The surface this binder covers is a patchwork: a helical stretch with exposed leucines and a tyrosine, a loop carrying an asparagine, and strands dotted with acidic side chains. It belongs to an N-acetyltransferase domain-containing protein, and its partner is a helical minibinder of 79 residues. Every structure and binding outcome here comes from computational prediction, with nothing measured in a lab.

Target sequence: MKIETAHSSHFERLVAIWESSVRATHHFLQESDIAALRPLLLNAYLPNLTVVMARDDAGVIHGFLGVDENRIEMLFVDDASRGKGVGKLLLHYAIAEFGVNEVDVNEQNPQGVAFYRHMGFVQVGRSEVDGQGNPFPLLHMRLNRD

Starting binder: SMEEIRREFERLLRELRRAAAEGDEAAQLRLGIAAVEVGKESGDLEFIDTLFVVMAERGVPKSIRREVLRHMMEYIRVN

The two are predicted to dock like this:
Amino acid sequence: MKIETAHSSHFERLVAIWESSVRATHHFLQESDIAALRPLLLNAYLPNLTVVMARDDAGVIHGFLGVDENRIEMLFVDDASRGKGVGKLLLHYAIAEFGVNEVDVNEQNPQGVAFYRHMGFVQVGRSEVDGQGNPFPLLHMRLNRD
Amino acid sequence: SMEEIRREFERLLRELRRAAAEGDEAAQLRLGIAAVEVGKESGDLEFIDTLFVVMAERGVPKSIRREVLRHMMEYIRVN
């Protein structure tokens, strides 16, 4: 499994990974929510973040991470690839190469919250609603490094 | 109304195209943020999608697009 920079030719596959992952981990999202978010990932998020992806020897992409400065804006692993250490590999790379230390995680995604806690992140805040005012609380987490 | 919102959004895009053609980066940023606000007011994420497509097509610098994205992400999270 190698970490590589993603380019626009990969973005459709990354959106598919995001979609697969959120269906499995963000059960509070409706299909209409996913449909509305899909073009934004393709046209707004992925082209304007620093994006790295985890790729195996067969060329299959299993997950990706999007970074803006010190923040993790996106980290998704294909649902079929979970439990193989892909998320840990991506996050360790991003910490080492980009100095990431902040992330917001949906409180209703307990698998994601547990993952970041395991990786040394701690909750430093909480918002009752997301940026659109939807009742999807966010935990604000920071990497505890000394 | 939706008609008023669409008209304002289209006006902002015309000004944004002009600012991009003139290389006026401060105007590009200001107009991009204003367009995000209009899109937020609409409740229709298609406006936001259109904004980012136009900025890319018109060669708005990546640094400006990232700042507009940061403003948008205060309202829309995907993680």
């Amino acid at each position: 499994m190698k970490i590589e920079t993603a380019h626009s030719s990969h973005f459709e596959r990354l959106v598919a990974i995001w979609e697969s992952s959120v269906r499995a981990t963000h059960h509070f999202l409706q299909e209409s929510d996913i449909a509305a978010l899909r073009p934004l990932l393709l046209n707004a998020y992925l082209p304007n973040l620093t994006v790295v992806m985890a790729r195996d020897d067969a060329g299959v992409i299993h997950g990706f991470l999007g970074v803006d400065e010190n923040r993790i804006e996106m980290l998704f692993v294909d649902d079929a690839s979970r439990g193989k250490g892909v998320g840990k590999l991506l996050l360790h790379y991003a910490i080492a190469e980009f100095g990431v230390n902040e992330v917001d995680v949906n409180e209703q995604n307990p698998q994601g919250v547990a993952f970041y806690r395991h990786m040394g992140f701690v909750q430093v805040g909480r918002s009752e609603v997301d940026g659109q005012g939807n009742p999807f609380p966010l935990l604000h987490m920071r990497l505890n490094r000394d | 109304s939706m008609e008023e919102i669409r008209r304002e959004f289209e006006r902002l895009l015309r000004e944004l195209r002009r600012a991009a053609a003139e290389g006026d980066e401060a105007a590009q940023l200001r107009l991009g943020i204003a367009a995000v606000e209009v899109g937020k007011e609409s409740g229709d994420l298609e406006f936001i999608d259109t904004l980012f497509v136009v900025m890319a097509e018109r060669g708005v610098p990546k640094s400006i697009r990232r700042e507009v994205l940061r403003h948008m992400m205060e309202y829309i999270r995907v993680n």

Each variant is built on the best design so far, called the reference, and compared with it. All mutations are in the binder, and target residues are labelled as such.

## Position 52: isoleucine

In helix 3, Phe52 rests against target Ala44. Would you keep the p.Phe52Ile variant or drop it?

Result: Drop it; predicted binding suffers badly. No reliable bound arrangement emerges. A shorter, branched side chain may be unable to cover the alanine as the flat ring does.

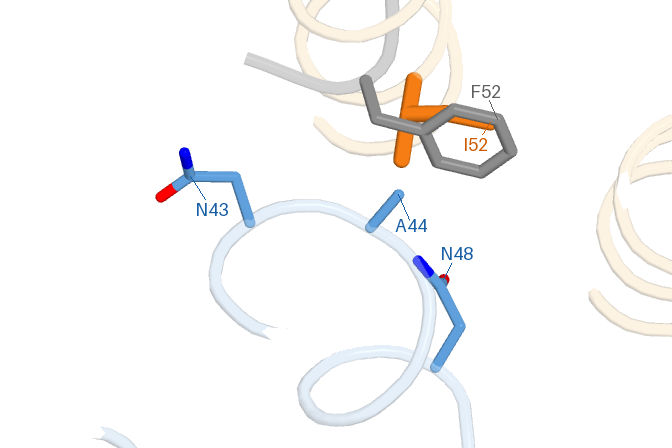
The p.Phe52Ile site with target Asn43, Ala44 and Asn48, showing the old side chain in gray, the new in orange and target residues in blue. These views use one predicted model apiece and draw its polar contacts as dashes; a bond that most other predictions lack is treated as absent in the text.

## Position 62: leucine

Lys62, in helix 4, only grazes target Pro47 and Asn48. Does p.Lys62Leu help or harm binding?

Result: It helps, in the prediction, and becomes the reference. Leu62 settles against target Asn48, although a few contacts elsewhere disappear. A compact nonpolar group may sit more steadily on this loop than a flexible, charged lysine.

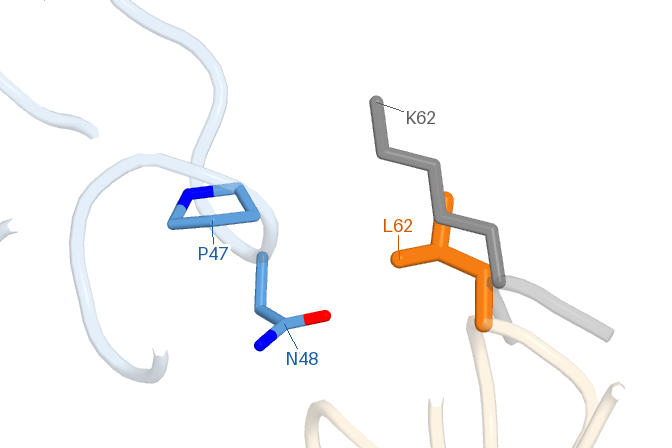
The p.Lys62Leu site beside target Pro47 and Asn48.

## Position 65: methionine

One helical turn along, Arg65 hydrogen-bonds to target Asn48. Could p.Arg65Met give the binder a tighter hold?

Result: No, the predicted hold is far looser, and the binder cannot be placed with confidence. Methionine is long but has no side-chain hydrogen-bond donor or charge, which suggests that arginine's tip matters.

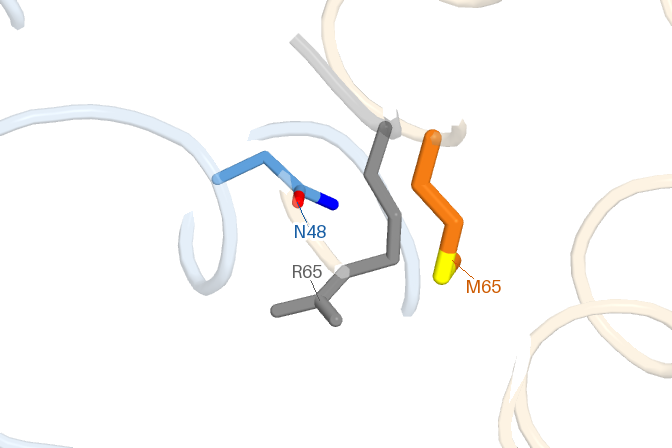
The p.Arg65Met site with target Asn48.

## Position 79: alanine

At the end of the binder's tail, Asn79 hydrogen-bonds to the backbone of target Asp104. Would you keep p.Asn79Ala or drop it?

Result: Either way; predicted binding hardly shifts, and the reference stays. Ala79 just brushes target His26, Phe76 and Asn106. The lost bond apparently contributes little, perhaps because chain ends are mobile.

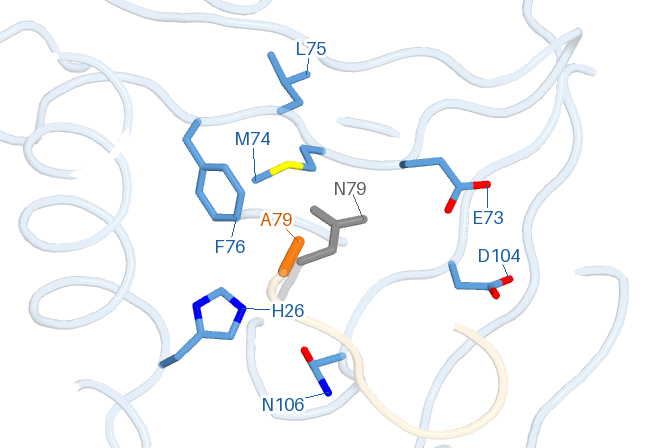
The p.Asn79Ala site among target residues including His26, Phe76, Asp104 and Asn106.

## Positions 75 and 76: phenylalanine and leucine

Tyr75 lightly touches target Val129, while Ile76 leans on target Leu40 and hydrogen-bonds through its backbone to target Tyr45. Does pairing p.Tyr75Phe with p.Ile76Leu help or harm?

Result: It harms predicted binding. The binder shifts, Phe75 finds no lasting contact, and Leu76 meets target Gln132 instead of the earlier partners. Losing those contacts may explain the decline, but neither mutation can be blamed alone.

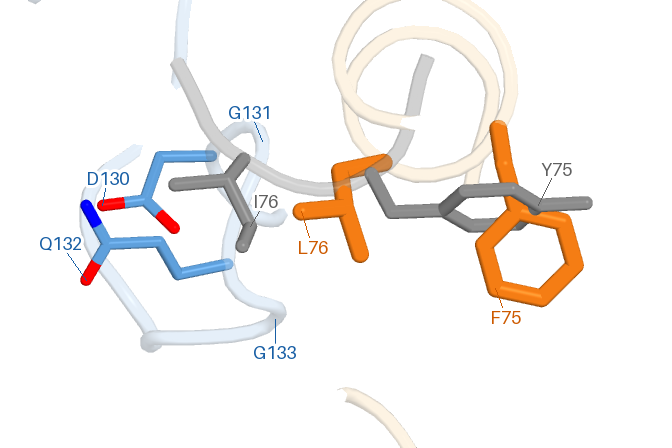
The p.Tyr75Phe and p.Ile76Leu sites near target Asp130 to Gly133, with the old binder laid onto the new pose.

## Position 65: glutamate

The mutation p.Arg65Glu reverses the charge of the side chain that hydrogen-bonds to target Asn48. Could it tighten the hold?

Result: No, the modelled hold is much looser, with no trustworthy placement. Glutamate is polar, but like methionine it lacks arginine's donor groups and positive charge, a plausible common cause.

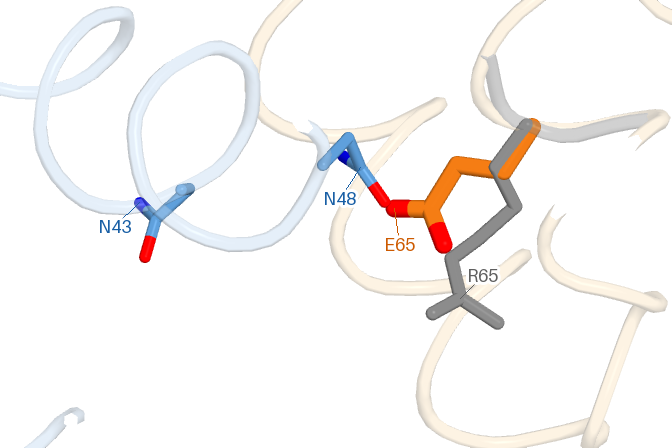
The p.Arg65Glu variant laid onto the earlier design's pose, beside target Asn43 and Asn48.

## Positions 48 and 62: valine and alanine

Ile48 sits against target Leu40, and Leu62 against target Asn48. Would you keep or drop a variant with both p.Ile48Val and p.Leu62Ala?

Result: Drop it; computed binding suffers greatly. Val48 still reaches target Leu40, but Ala62 has no stable partner. Trimming both side chains probably buries less surface, though their shares of the loss cannot be separated.

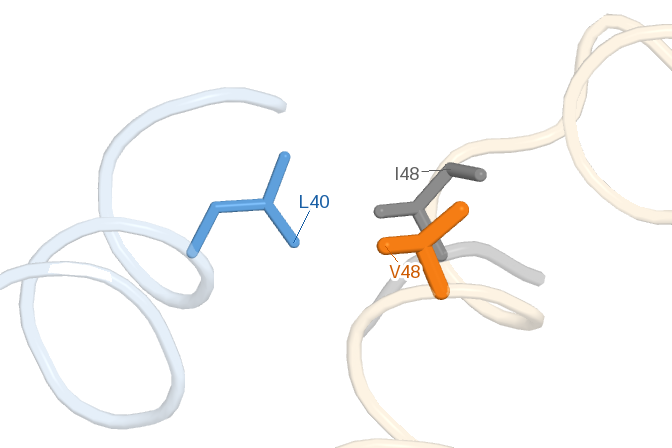
The p.Ile48Val site with target Leu40.

## Position 66: tyrosine

Arg66 lies against target Asn48, hydrogen-bonding to that residue's backbone and to target Thr50. Does p.Arg66Tyr help or harm?

Result: It harms predicted binding severely, leaving no convincing complex. A rigid ring with one hydroxyl probably cannot reproduce the bonds made by arginine's flexible chain and forked tip.

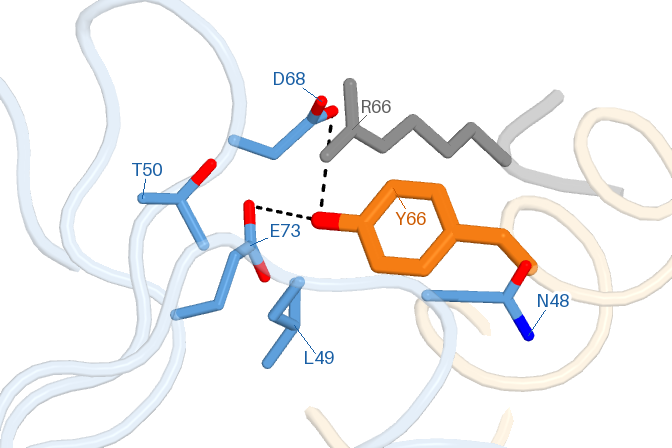
The p.Arg66Tyr site with target Asn48, Leu49, Thr50, Asp68 and Glu73.

## Position 45: asparagine

Leu45, in helix 3, covers target Ala36, Leu37 and Leu40. Could p.Leu45Asn give a tighter hold?

Result: No, a looser hold is predicted. Asn45 keeps only target Leu40. This patch is nonpolar, so an amide that gives up water without finding hydrogen bonds is likely a poor match.

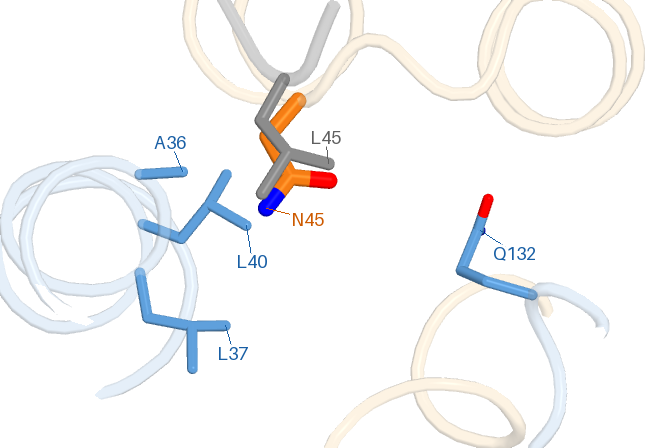
The p.Leu45Asn site with target Ala36, Leu37, Leu40 and Gln132.

## Position 66: tryptophan

With p.Arg66Trp, a double ring replaces the arginine that bonds to target Asn48 and Thr50. Would you keep it or drop it?

Result: Drop it; predicted binding falls sharply, and the binder's position becomes uncertain. Tryptophan, like tyrosine, can donate a hydrogen bond, so arginine's reach, shape or charge seems to be what counts.

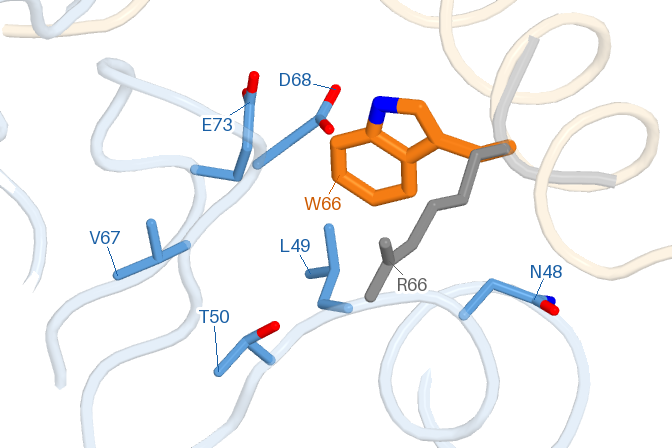
The p.Arg66Trp variant laid onto the earlier design's pose, near target residues including Asn48, Thr50 and Asp68.

## Position 49: methionine

Asp49, in helix 3, hydrogen-bonds to target Asn43. Does p.Asp49Met help or harm?

Result: Neither, really, in the prediction, so the reference stands. Met49 trades the hydrogen bond for packing against target Pro39 and Asn43, and the tail's contacts rearrange. Gains and losses may roughly cancel.

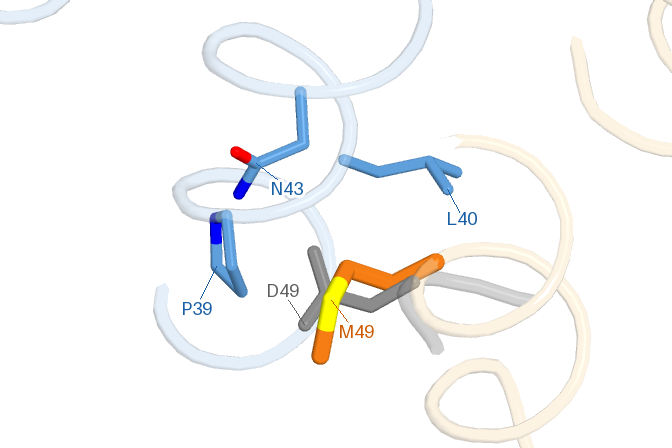
The p.Asp49Met site with target Pro39, Leu40 and Asn43.

## Position 49: asparagine

The mutation p.Asp49Asn swaps the acid bonded to target Asn43 for a neutral amide of similar size. Could it tighten the hold?

Result: Yes, the predicted hold is far tighter, and this becomes the reference. Asn49 retains the bond to target Asn43. Elsewhere, Arg70 gains packing against target Asp68, and Tyr75 gains packing and a backbone hydrogen bond with target Gln132, while Leu62 slips off target Asn48.

A neutral amide may cost less to bury than a charged acid. That would fit methionine's even result, since it removes the charge but sacrifices the bond.

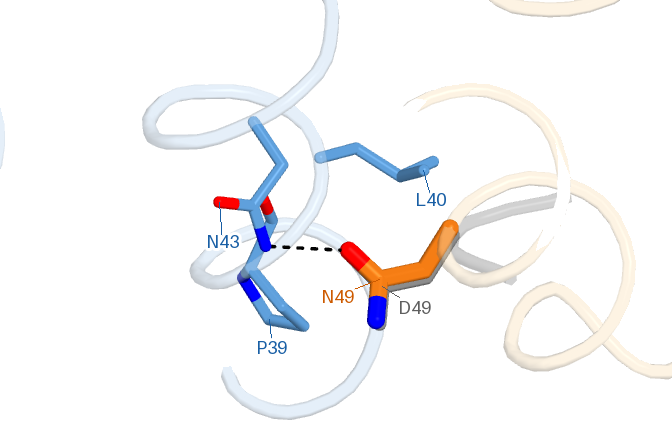
The p.Asp49Asn site with target Pro39, Leu40 and Asn43.

## Position 33: leucine

Ile33, in helix 2, makes no consistent contact with the target. Would you keep p.Ile33Leu or drop it?

Result: Either way; modelled binding stays about level, and Ile33 remains. Leucine does not engage the target either, so this conservative swap probably goes unnoticed at the interface.

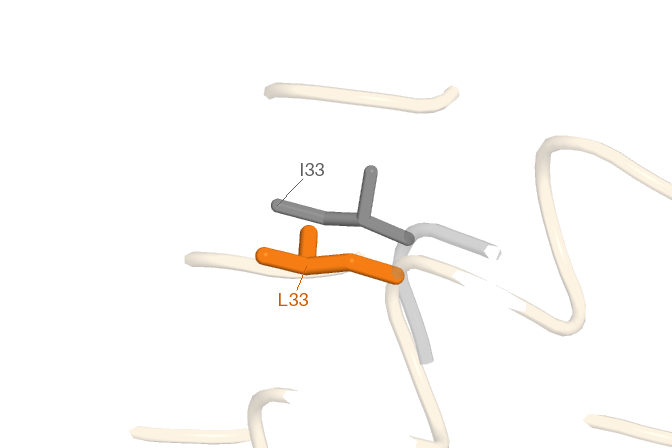
The p.Ile33Leu site, with no target residue close enough to draw.

## Position 78: tyrosine

In the tail, Val78 nestles against target Leu41, Tyr45 and Met74. Does p.Val78Tyr help or harm?

Result: It harms computed binding. Tyr78 instead touches target Phe28, Leu29, Leu37 and Phe136, and hydrogen-bonds to target Asp130. The ring is probably too large for valine's niche, and its new contacts apparently fail to repay the move.

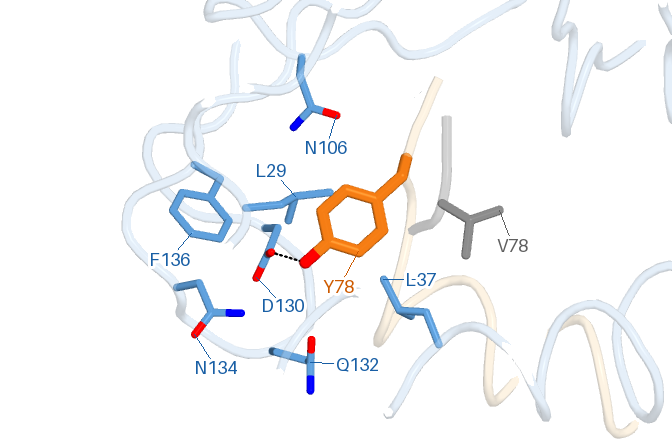
The p.Val78Tyr site among target residues including Leu29, Leu37, Asp130 and Phe136.

## Positions 69 and 73: phenylalanine and alanine

In helix 4, Leu69 fits against target Ala44, Tyr45, Asn48 and Leu49, while Met73 touches target Tyr45 and Glu73. Could p.Leu69Phe with p.Met73Ala give a tighter hold?

Result: No, the predicted hold stays similar, and the reference is unchanged. Phe69 keeps leucine's partners and adds target Glu73, while Ala73 only skims methionine's. Arg65 also loses its bond to target Asn48. The larger ring may offset the smaller neighbor, although neither mutation is tested alone.

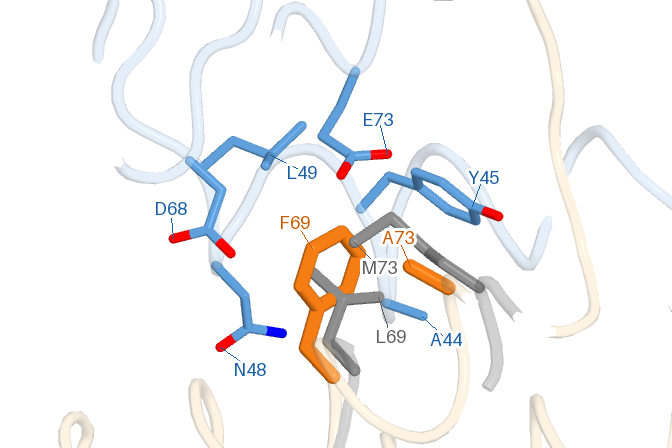
The p.Leu69Phe and p.Met73Ala sites with target Ala44, Tyr45, Asn48, Leu49, Asp68 and Glu73.

## Position 69: glycine

The mutation p.Leu69Gly removes the side chain facing target Ala44, Tyr45, Asn48 and Leu49. Would you keep it or drop it?

Result: Drop it; predicted binding suffers heavily. Gly69 holds none of those contacts, Arg65 loses its bond to target Asn48, and Arg66 its bond to target Thr50. Glycine likely leaves a gap in the interface and may loosen the helix too.

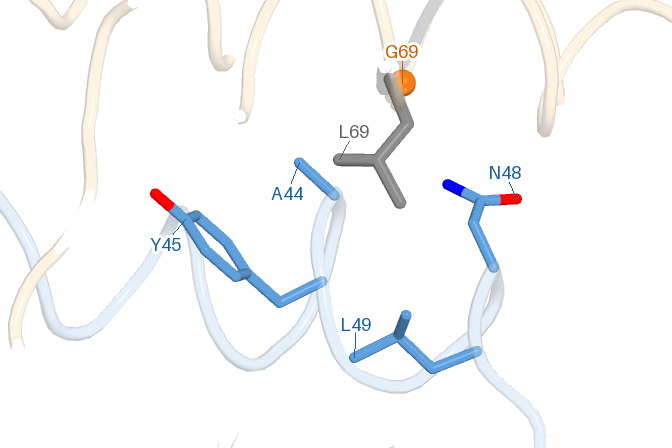
The p.Leu69Gly site with target Ala44, Tyr45, Asn48 and Leu49.

## Positions 43 and 72: lysine and valine

The binder's Gly43 lies in a loop without a regular target partner, and Met72, in helix 4, touches target Ala44 and Tyr45. Does combining p.Gly43Lys and p.Met72Val help or harm?

Result: It helps predicted binding, and both are carried forward. Lys43 makes no lasting target contact, and Val72 keeps target Tyr45. Met73 now also reaches target Leu49 and Asp68, and Asn79 bonds to the backbone of target Leu75. The smaller valine may let its neighbors settle closer, or lysine may act indirectly; the contacts cannot assign the credit.

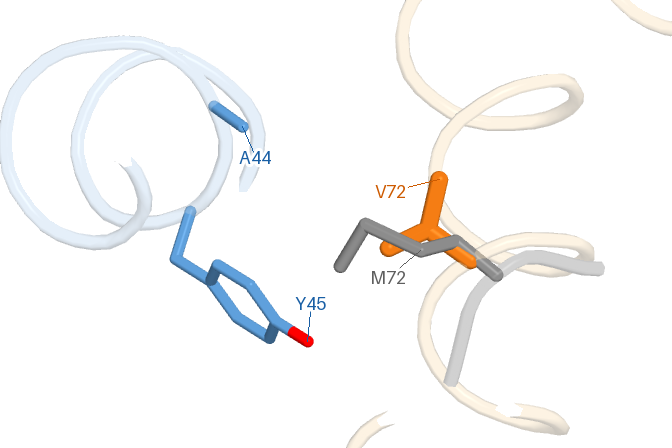
The p.Met72Val site with target Ala44 and Tyr45.

## What this target wants

The best design overall carries p.Gly43Lys, p.Asp49Asn, p.Lys62Leu and p.Met72Val. It is predicted to bind far better than the start, with a confidently modelled interface.

Final binder: SMEEIRREFERLLRELRRAAAEGDEAAQLRLGIAAVEVGKESKDLEFINTLFVVMAERGVPLSIRREVLRHVMEYIRVN

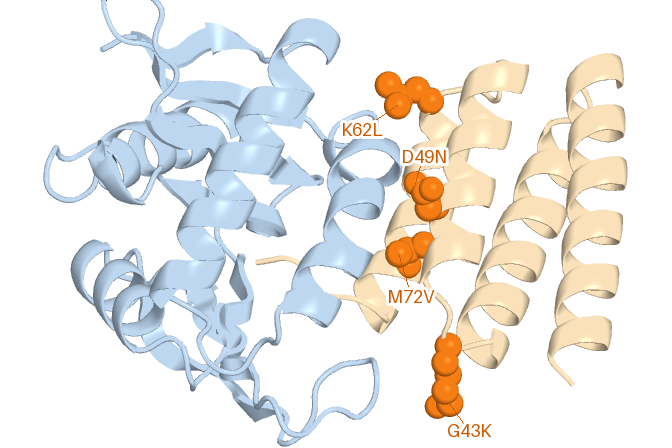
The whole final complex, with the target pale blue, the binder pale orange and side chains that differ from the start as orange spheres.

Along the target's helical stretch, the predictions favor nonpolar cover from the binder's Leu45, Ile48 and aromatic Phe52, with neutral Asn49 hydrogen-bonding to target Asn43. Around target Asn48, they favor arginines at binder positions 65 and 66, leucine at 62 and a substantial hydrophobic side chain at 69. In the tail, compact Val78 suits the niche beside target Tyr45. The binder's Lys43 and Val72 are supported only as a pair, while positions 33 and 79 tolerate the swaps tried.

The predictions argue against isoleucine at 52, asparagine at 45, glycine at 69 and a bulky ring at 78, as well as trimming 48 and 62 together or pairing Phe75 with Leu76. They also favor leaving Arg65 and Arg66 alone, since every replacement tried for either leaves the binder without a dependable place on the target.